User: The target is Cas2, a CRISPR-associated endoribonuclease from Alphaproteobacteria.

Target sequence: MWIFVMFDLPVDTKAHAREATKFREFLLDQGFEKSQFSVYARFCNGKEQFETYMRRIEANLPQRGDIHVLSFTDRQYENIVRFSGQRKRRPKKNPDQLALF

Starting minibinder: SNEEIYENMIALLILLLILLKKQGLSSKIMEKIIKALHKVFVSFSKGRSEKTIKYLRKFMDMLRENFDEDDELFQKVMSEAEKTLKLLESQ

Structure prediction before any mutation:
């Protein structure tokens, strides 16, 4: 199961920029990897681990900005890839495939 | 249903990230595209159906401006976006 964190944080002041940096560093410290600009991802072994990361994120939210946390299963990923035309019908087991985003 | 729309939006995100990885777009353009999709997720999570539709259409227009219509993965991303749009409009 995967967790994606998408965010749009203000950086218009030094204080806002420091807060945004602190949140990015927090995600990296929790084992998230940057997939694309403002999109961080981590693999979770199950629902219990997902809920643990959700609580940690909630405790470390910046005061400003929009943050959206997404979850999906390996089956949801496989179904998406399988219906995307000429792609392989099963995803790779290696989490590094999503880390390349 | 909201669950069906959310699942299609997740599919849209995954396909977009694969498409962006494949293409050699500038980091500025990629940031704009990702931010546009983020607005769709945020407005949807807030229950703002008309805003969600508006942002999704803007996202689709941005993709059309930056990708070749003949690209198969682009077509799949647009197809998922159209499915999501139809679900939103049917509510």
């Amino acid at each position: 199961m995967w967790i994606f964190v998408m965010f749009d944080l203000p950086v218009d002041t030094k204080a806002h920029a420091r807060e945004a940096t602190k949140f990015r560093e927090f995600l990296l410290d929790q084992g998230f990897e940057k997939s694309q600009f403002s999109v961080y991802a981590r693999f979770c072994n199950g629902k219990e681990q997902f809920e643990t990361y959700m609580r940690r994120i909630e405790a470390n939210l910046p005061q400003r900005g929009d943050i959206h946390v997404l979850s999906f299963t390996d089956r949801q990923y496989e179904n998406i890839v399988r219906f995307s035309g000429q792609r392989k019908r099963r995803p790779k087991k290696n989490p590094d495939q999503l880390a390349l985003f | 249903s909201n669950e069906e729309i959310y699942e299609n939006m997740i599919a849209l995100l995954i396909l977009l990230l694969i498409l962006l990885k494949k293409q050699g777009l500038s980091s500025k353009i990629m940031e704009k595209i990702i931010k546009a999709l983020h607005k769709v997720f945020v407005s949807f999570s807030k229950g703002r159906s008309e805003k969600t539709i508006k942002y999704l259409r803007k996202f689709m227009d941005m993709l059309r401006e930056n990708f070749d219509e003949d690209d198969e993965l682009f077509q799949k991303v647009m197809s998922e976006a159209e499915k999501t749009l139809k679900l939103l409009e049917s509510q």

What is the site like?

Model: It is a largely hydrophobic sheet surface, flanked by helices and loops, with charged residues around it. The binder meets it mainly through its first two helices. All structures and binding effects here are computed, not measured.

User: Binder A11, in helix 1, rests against target I80. What does A11L do?

Model: Computed binding goes down. No reliable pose emerges, but leucine may be too bulky for this spot.

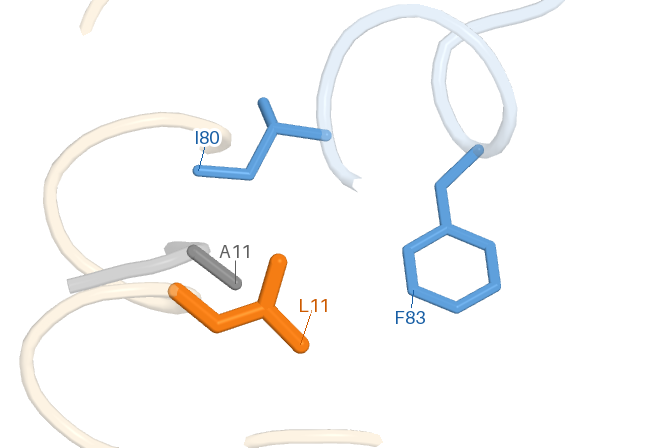
A11L near target I80 and F83, with the old side chain gray, the new one orange and target residues blue. Dashes in these pictures mark polar contacts in a single prediction; the text follows the consensus of the predictions, so the two can differ.

User: In helix 2, K35 forms a salt bridge with target D8. What about K35N?

Model: Predicted affinity decreases, and the pose is uncertain. Shorter, uncharged asparagine probably makes a poorer partner for the aspartate.

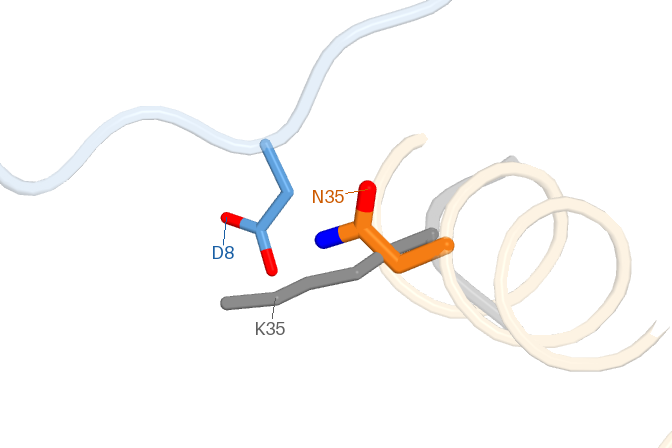
K35N beside target D8.

User: What about K21F, K35R and H38N together? Binder K21 has no stable contact, K35 pairs with target D8, and H38 touches target M6, F7, D8 and D66.

Model: The combination is computed to be unfavorable. With no dependable pose, the cause is unclear.

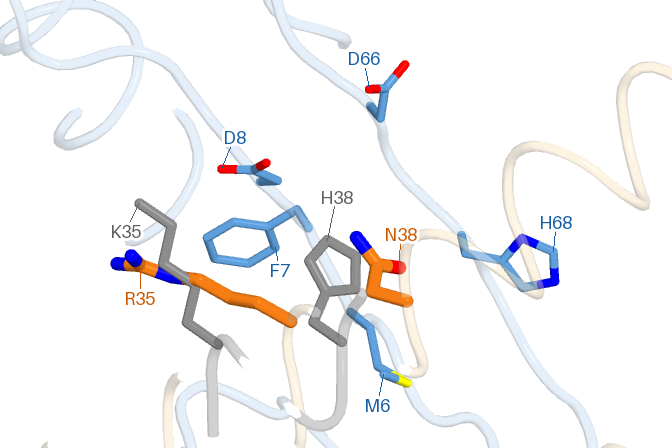
H38N and K35R near target M6, F7, D8 and D66.

User: And A11G, I14Y and I34K? A11 meets target I80, I14 sits against target F72, Y77 and I80, and I34 touches target Q36.

Model: This design is expected to be a weaker binder, and its placement is uncertain. Glycine might loosen the helix, tyrosine crowd the patch, or lysine bury a charge. The starting design remains the current lead.

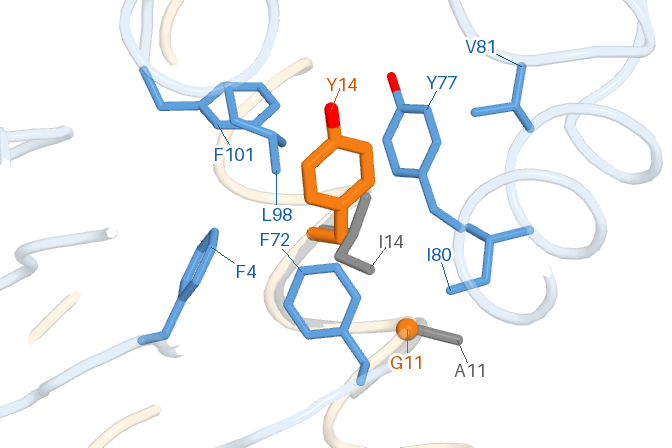
I14Y and A11G, overlaid on the earlier pose, near target F72, Y77 and I80.

User: M30, in helix 2, only grazes target Q36. What does M30G do?

Model: Computed binding goes up sharply, making this the current lead. Glycine just brushes target F37. Elsewhere, binder Y6 trades packing against target L70 for a hydrogen bond to target H68, binder L13 reaches L70, and binder L17's backbone hydrogen-bonds to Q36. Removing methionine may let the binder settle more snugly.

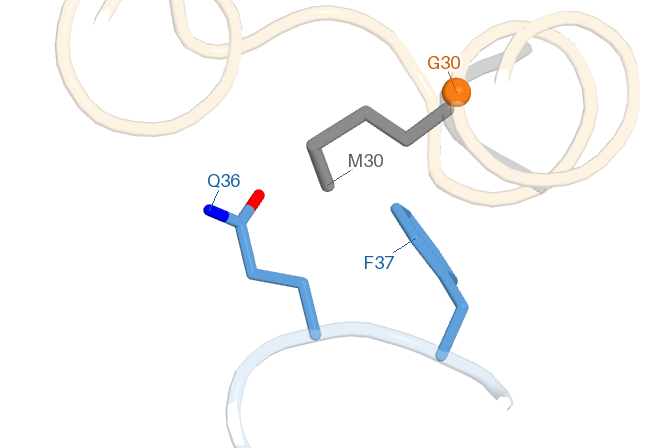
M30G near target Q36 and F37.

User: K76, in helix 4, touches target F83 and S84 and hydrogen-bonds to F83's backbone. What about K76V?

Model: The edit is predicted to be neutral and is not kept. Valine retains only the S84 contact, suggesting the hydrogen bond contributes little.

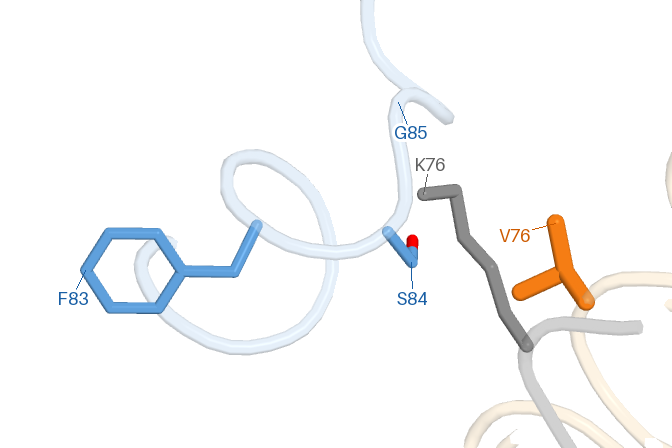
K76V beside target F83 and S84.

User: What about A11Y, K21N and K22N? A11 touches target I80, K21 now meets target F101 and hydrogen-bonds to target A99's backbone, and K22 has no lasting contact.

Model: Predicted affinity decreases greatly, with no trustworthy pose. Crowding at position 11 would fit the leucine result, but shortening K21 could also matter.

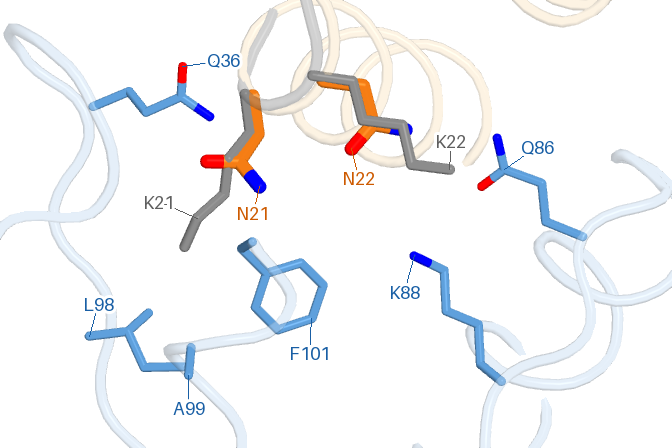
K21N and K22N, overlaid on the earlier pose, near target Q36, A99 and F101.

User: S27, in helix 2, skims target F37. What does S27E do?

Model: Computed binding is essentially unchanged, so the current lead stays. Glutamate lies against F37 and binder E31 gains a hydrogen bond to target S38, while binder K76 stops packing against target F83. These changes may offset each other.

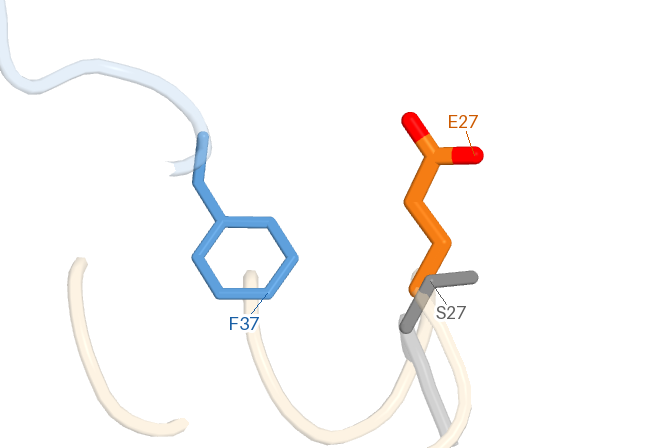
S27E beside target F37.

User: F41, in helix 2, covers target M6, H68 and L70. And F41M?

Model: It is predicted to be deleterious. Methionine touches the same residues, but binder Y6 loses its hydrogen bond to H68. A rigid, flat ring probably fills this surface better than a flexible chain.

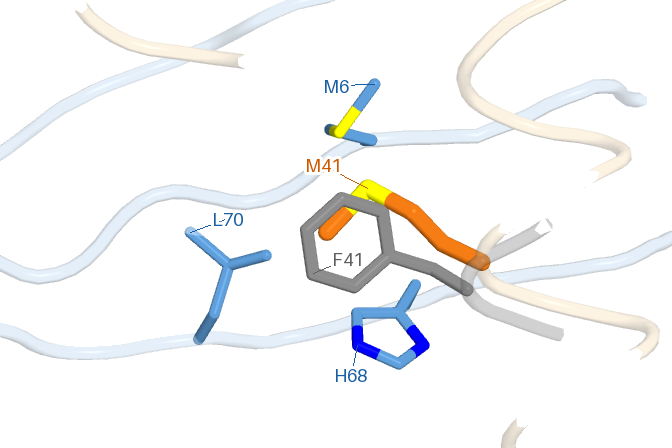
F41M against target M6, H68 and L70.

User: L17, in helix 1, contacts target F4 and Q36, with a backbone hydrogen bond to Q36. What about L17V?

Model: The design is expected to be a much weaker binder. Valine touches Q36 and target F101 but loses F4 and the hydrogen bond. Binder Y6's bond to target H68 and binder L13's contact with target L70 also disappear. Leucine's longer reach likely helps seat the helix.

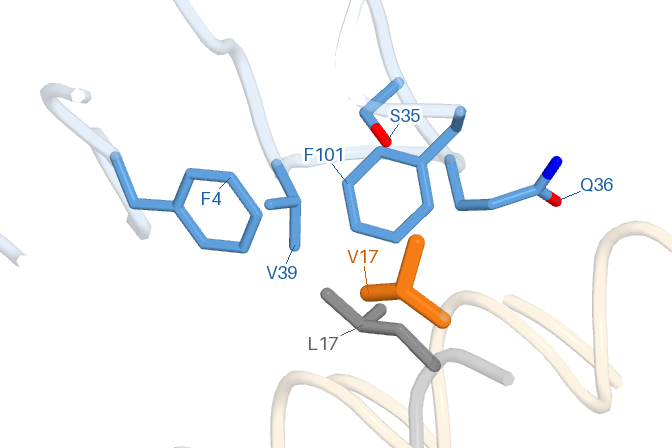
L17V among target F4, Q36 and F101.

User: V42, in helix 2, leans on target D66. What does V42A do?

Model: Computed binding goes down. Alanine makes no consistent contact, presumably being too short, and binder Y6 again loses its hydrogen bond.

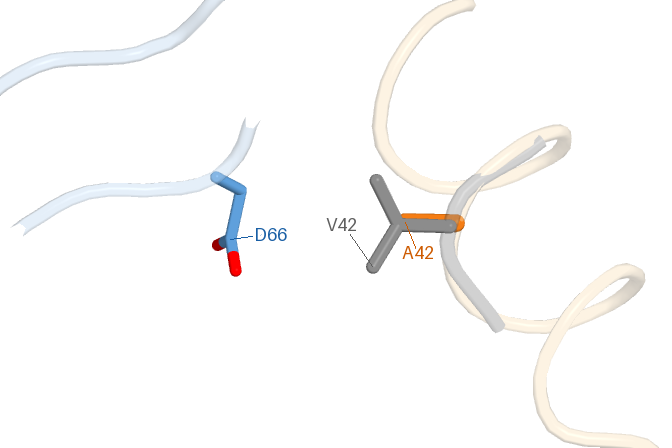
V42A beside target D66.

User: H38, in helix 2, touches target M6, F7, D8 and D66, and hydrogen-bonds to D66's backbone. What about H38T?

Model: Predicted affinity increases greatly, and H38T joins M30G in the current lead. Threonine keeps M6, F7 and D66 but gives up D8 and the hydrogen bond. Binder L15 gains target F83 and S84, and binder L17 gains target V39, though binder I14 leaves target Y77. A compact, branched side chain may allow a better overall fit.

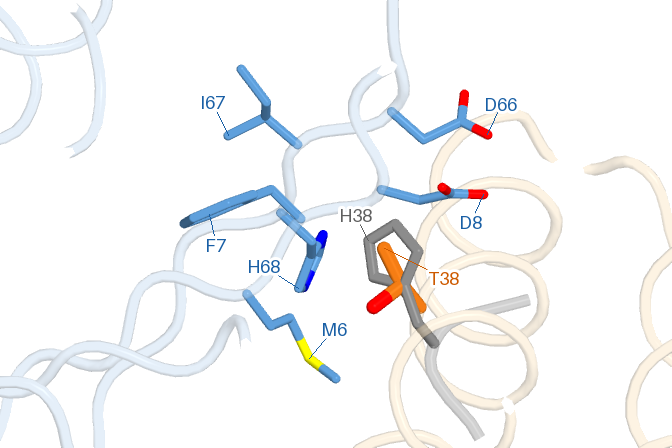
H38T near target M6, F7, D8 and D66.

User: Y6, in helix 1, lies against target H68 and hydrogen-bonds to it. And Y6D?

Model: It is computed to be strongly unfavorable. Aspartate holds no steady contact, and binder L15, L17 and I18 each lose a partner. Tyrosine's long aromatic side chain probably anchors this end of the helix.

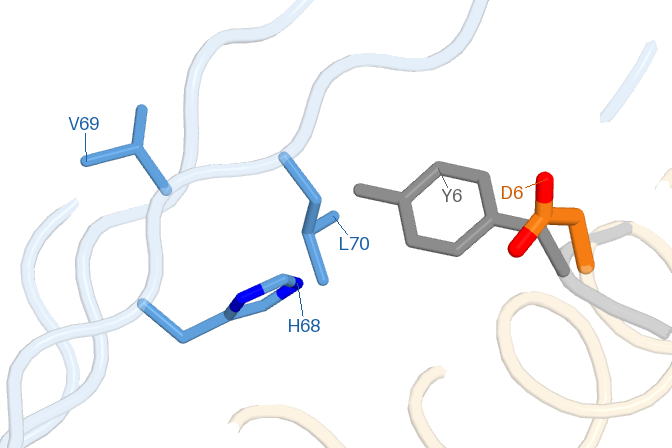
Y6D near target H68 and L70.

User: What about L20M, S27E and K76V together? L20 rests on target F37, S27 grazes it, and K76 touches target F83 and S84, hydrogen-bonding to F83's backbone.

Model: The combination is predicted to be beneficial, and all three edits enter the current lead. Binder M20 and E27 both lie against F37, while V76 keeps S84. Salt bridges form between binder E27 and target K34, and between binder E31 and target R24. These may outweigh binder K35's lost bridge to target D8. S27E and K76V were each neutral on an earlier lead, but L20M is untested alone, so the credit cannot be divided.

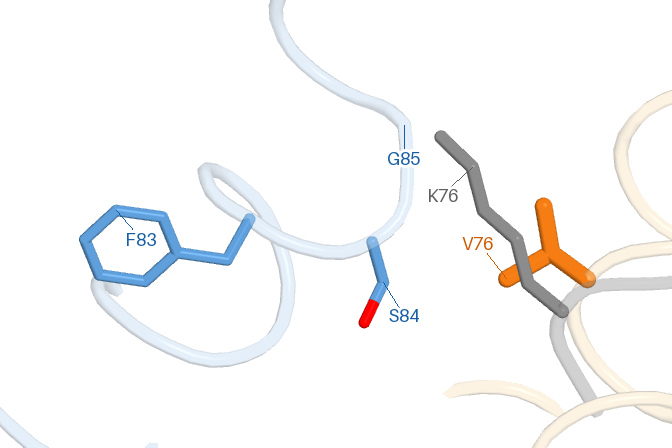
K76V beside target F83 and S84.

User: And I10L, T38A and S45T? I10 touches target F72, T38 meets target M6, F7 and D66, and S45 brushes target H68.

Model: Predicted affinity decreases. Binder L10 adds target I80, A38 loses D66, and T45 remains peripheral. Binder K39 gains a salt bridge to target D8, while binder K21 loses its backbone hydrogen bond to target Q36. Alanine may underfill position 38, though no edit is isolated.

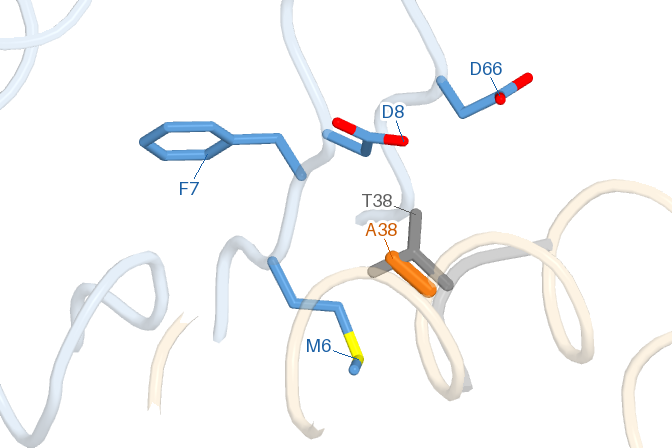
T38A near target M6, F7, D8 and D66.

User: What about K21I, K22N and L25F? K21 touches target Q36 and F101, hydrogen-bonding to Q36 and the backbones of target A99 and F101. K22 has no stable partner, and L25, in a loop, skims target F37.

Model: Computed binding goes down steeply. The binder shifts: its I21 meets F37 and target S84, N22 hydrogen-bonds to target F83's backbone, and F25 lies against F37. Binder A11 and L15 leave target I80. Losing lysine's hydrogen bonds may contribute, but the edits cannot be separated.

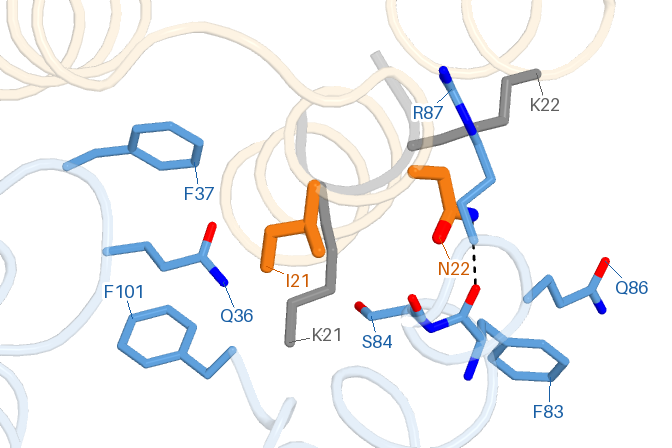
K21I and K22N, with the old binder overlaid on the new pose, near target Q36, F37, F83, S84 and F101.

User: Which design is best overall?

Model: The one carrying L20M, S27E, M30G, H38T and K76V. It is expected to be a much stronger binder than the start, and its interface is confidently modelled.

Final sequence: SNEEIYENMIALLILLLILMKKQGLSEKIGEKIIKALTKVFVSFSKGRSEKTIKYLRKFMDMLRENFDEDDELFQVVMSEAEKTLKLLESQ

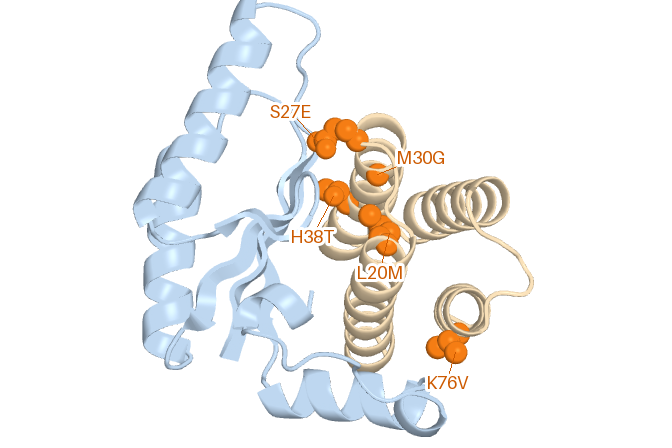
The final complex, with the target pale blue, the binder pale orange and side chains that differ from the start as orange spheres.

User: What does this target want from a binder?

Model: The predictions favor a closely fitted hydrophobic core. In helix 1, that means tyrosine at 6 against target H68, small alanine at 11 beside target I80, and leucine at 17 reaching target F4. Binder I10, L13, I14 and L15 complete this face. In helix 2, they favor glycine at 30, compact threonine at 38, aromatic phenylalanine at 41 over target M6, H68 and L70, and valine at 42 against target D66.

At the rim, lysine at 21 and glutamates at 27 and 31 suit the target's polar groups, though the evidence for each is less direct. Position 76 accepts lysine or valine. The predictions argue against adding bulk at 11, shortening 6, 17 or 42, or placing asparagine at 35 or methionine at 41.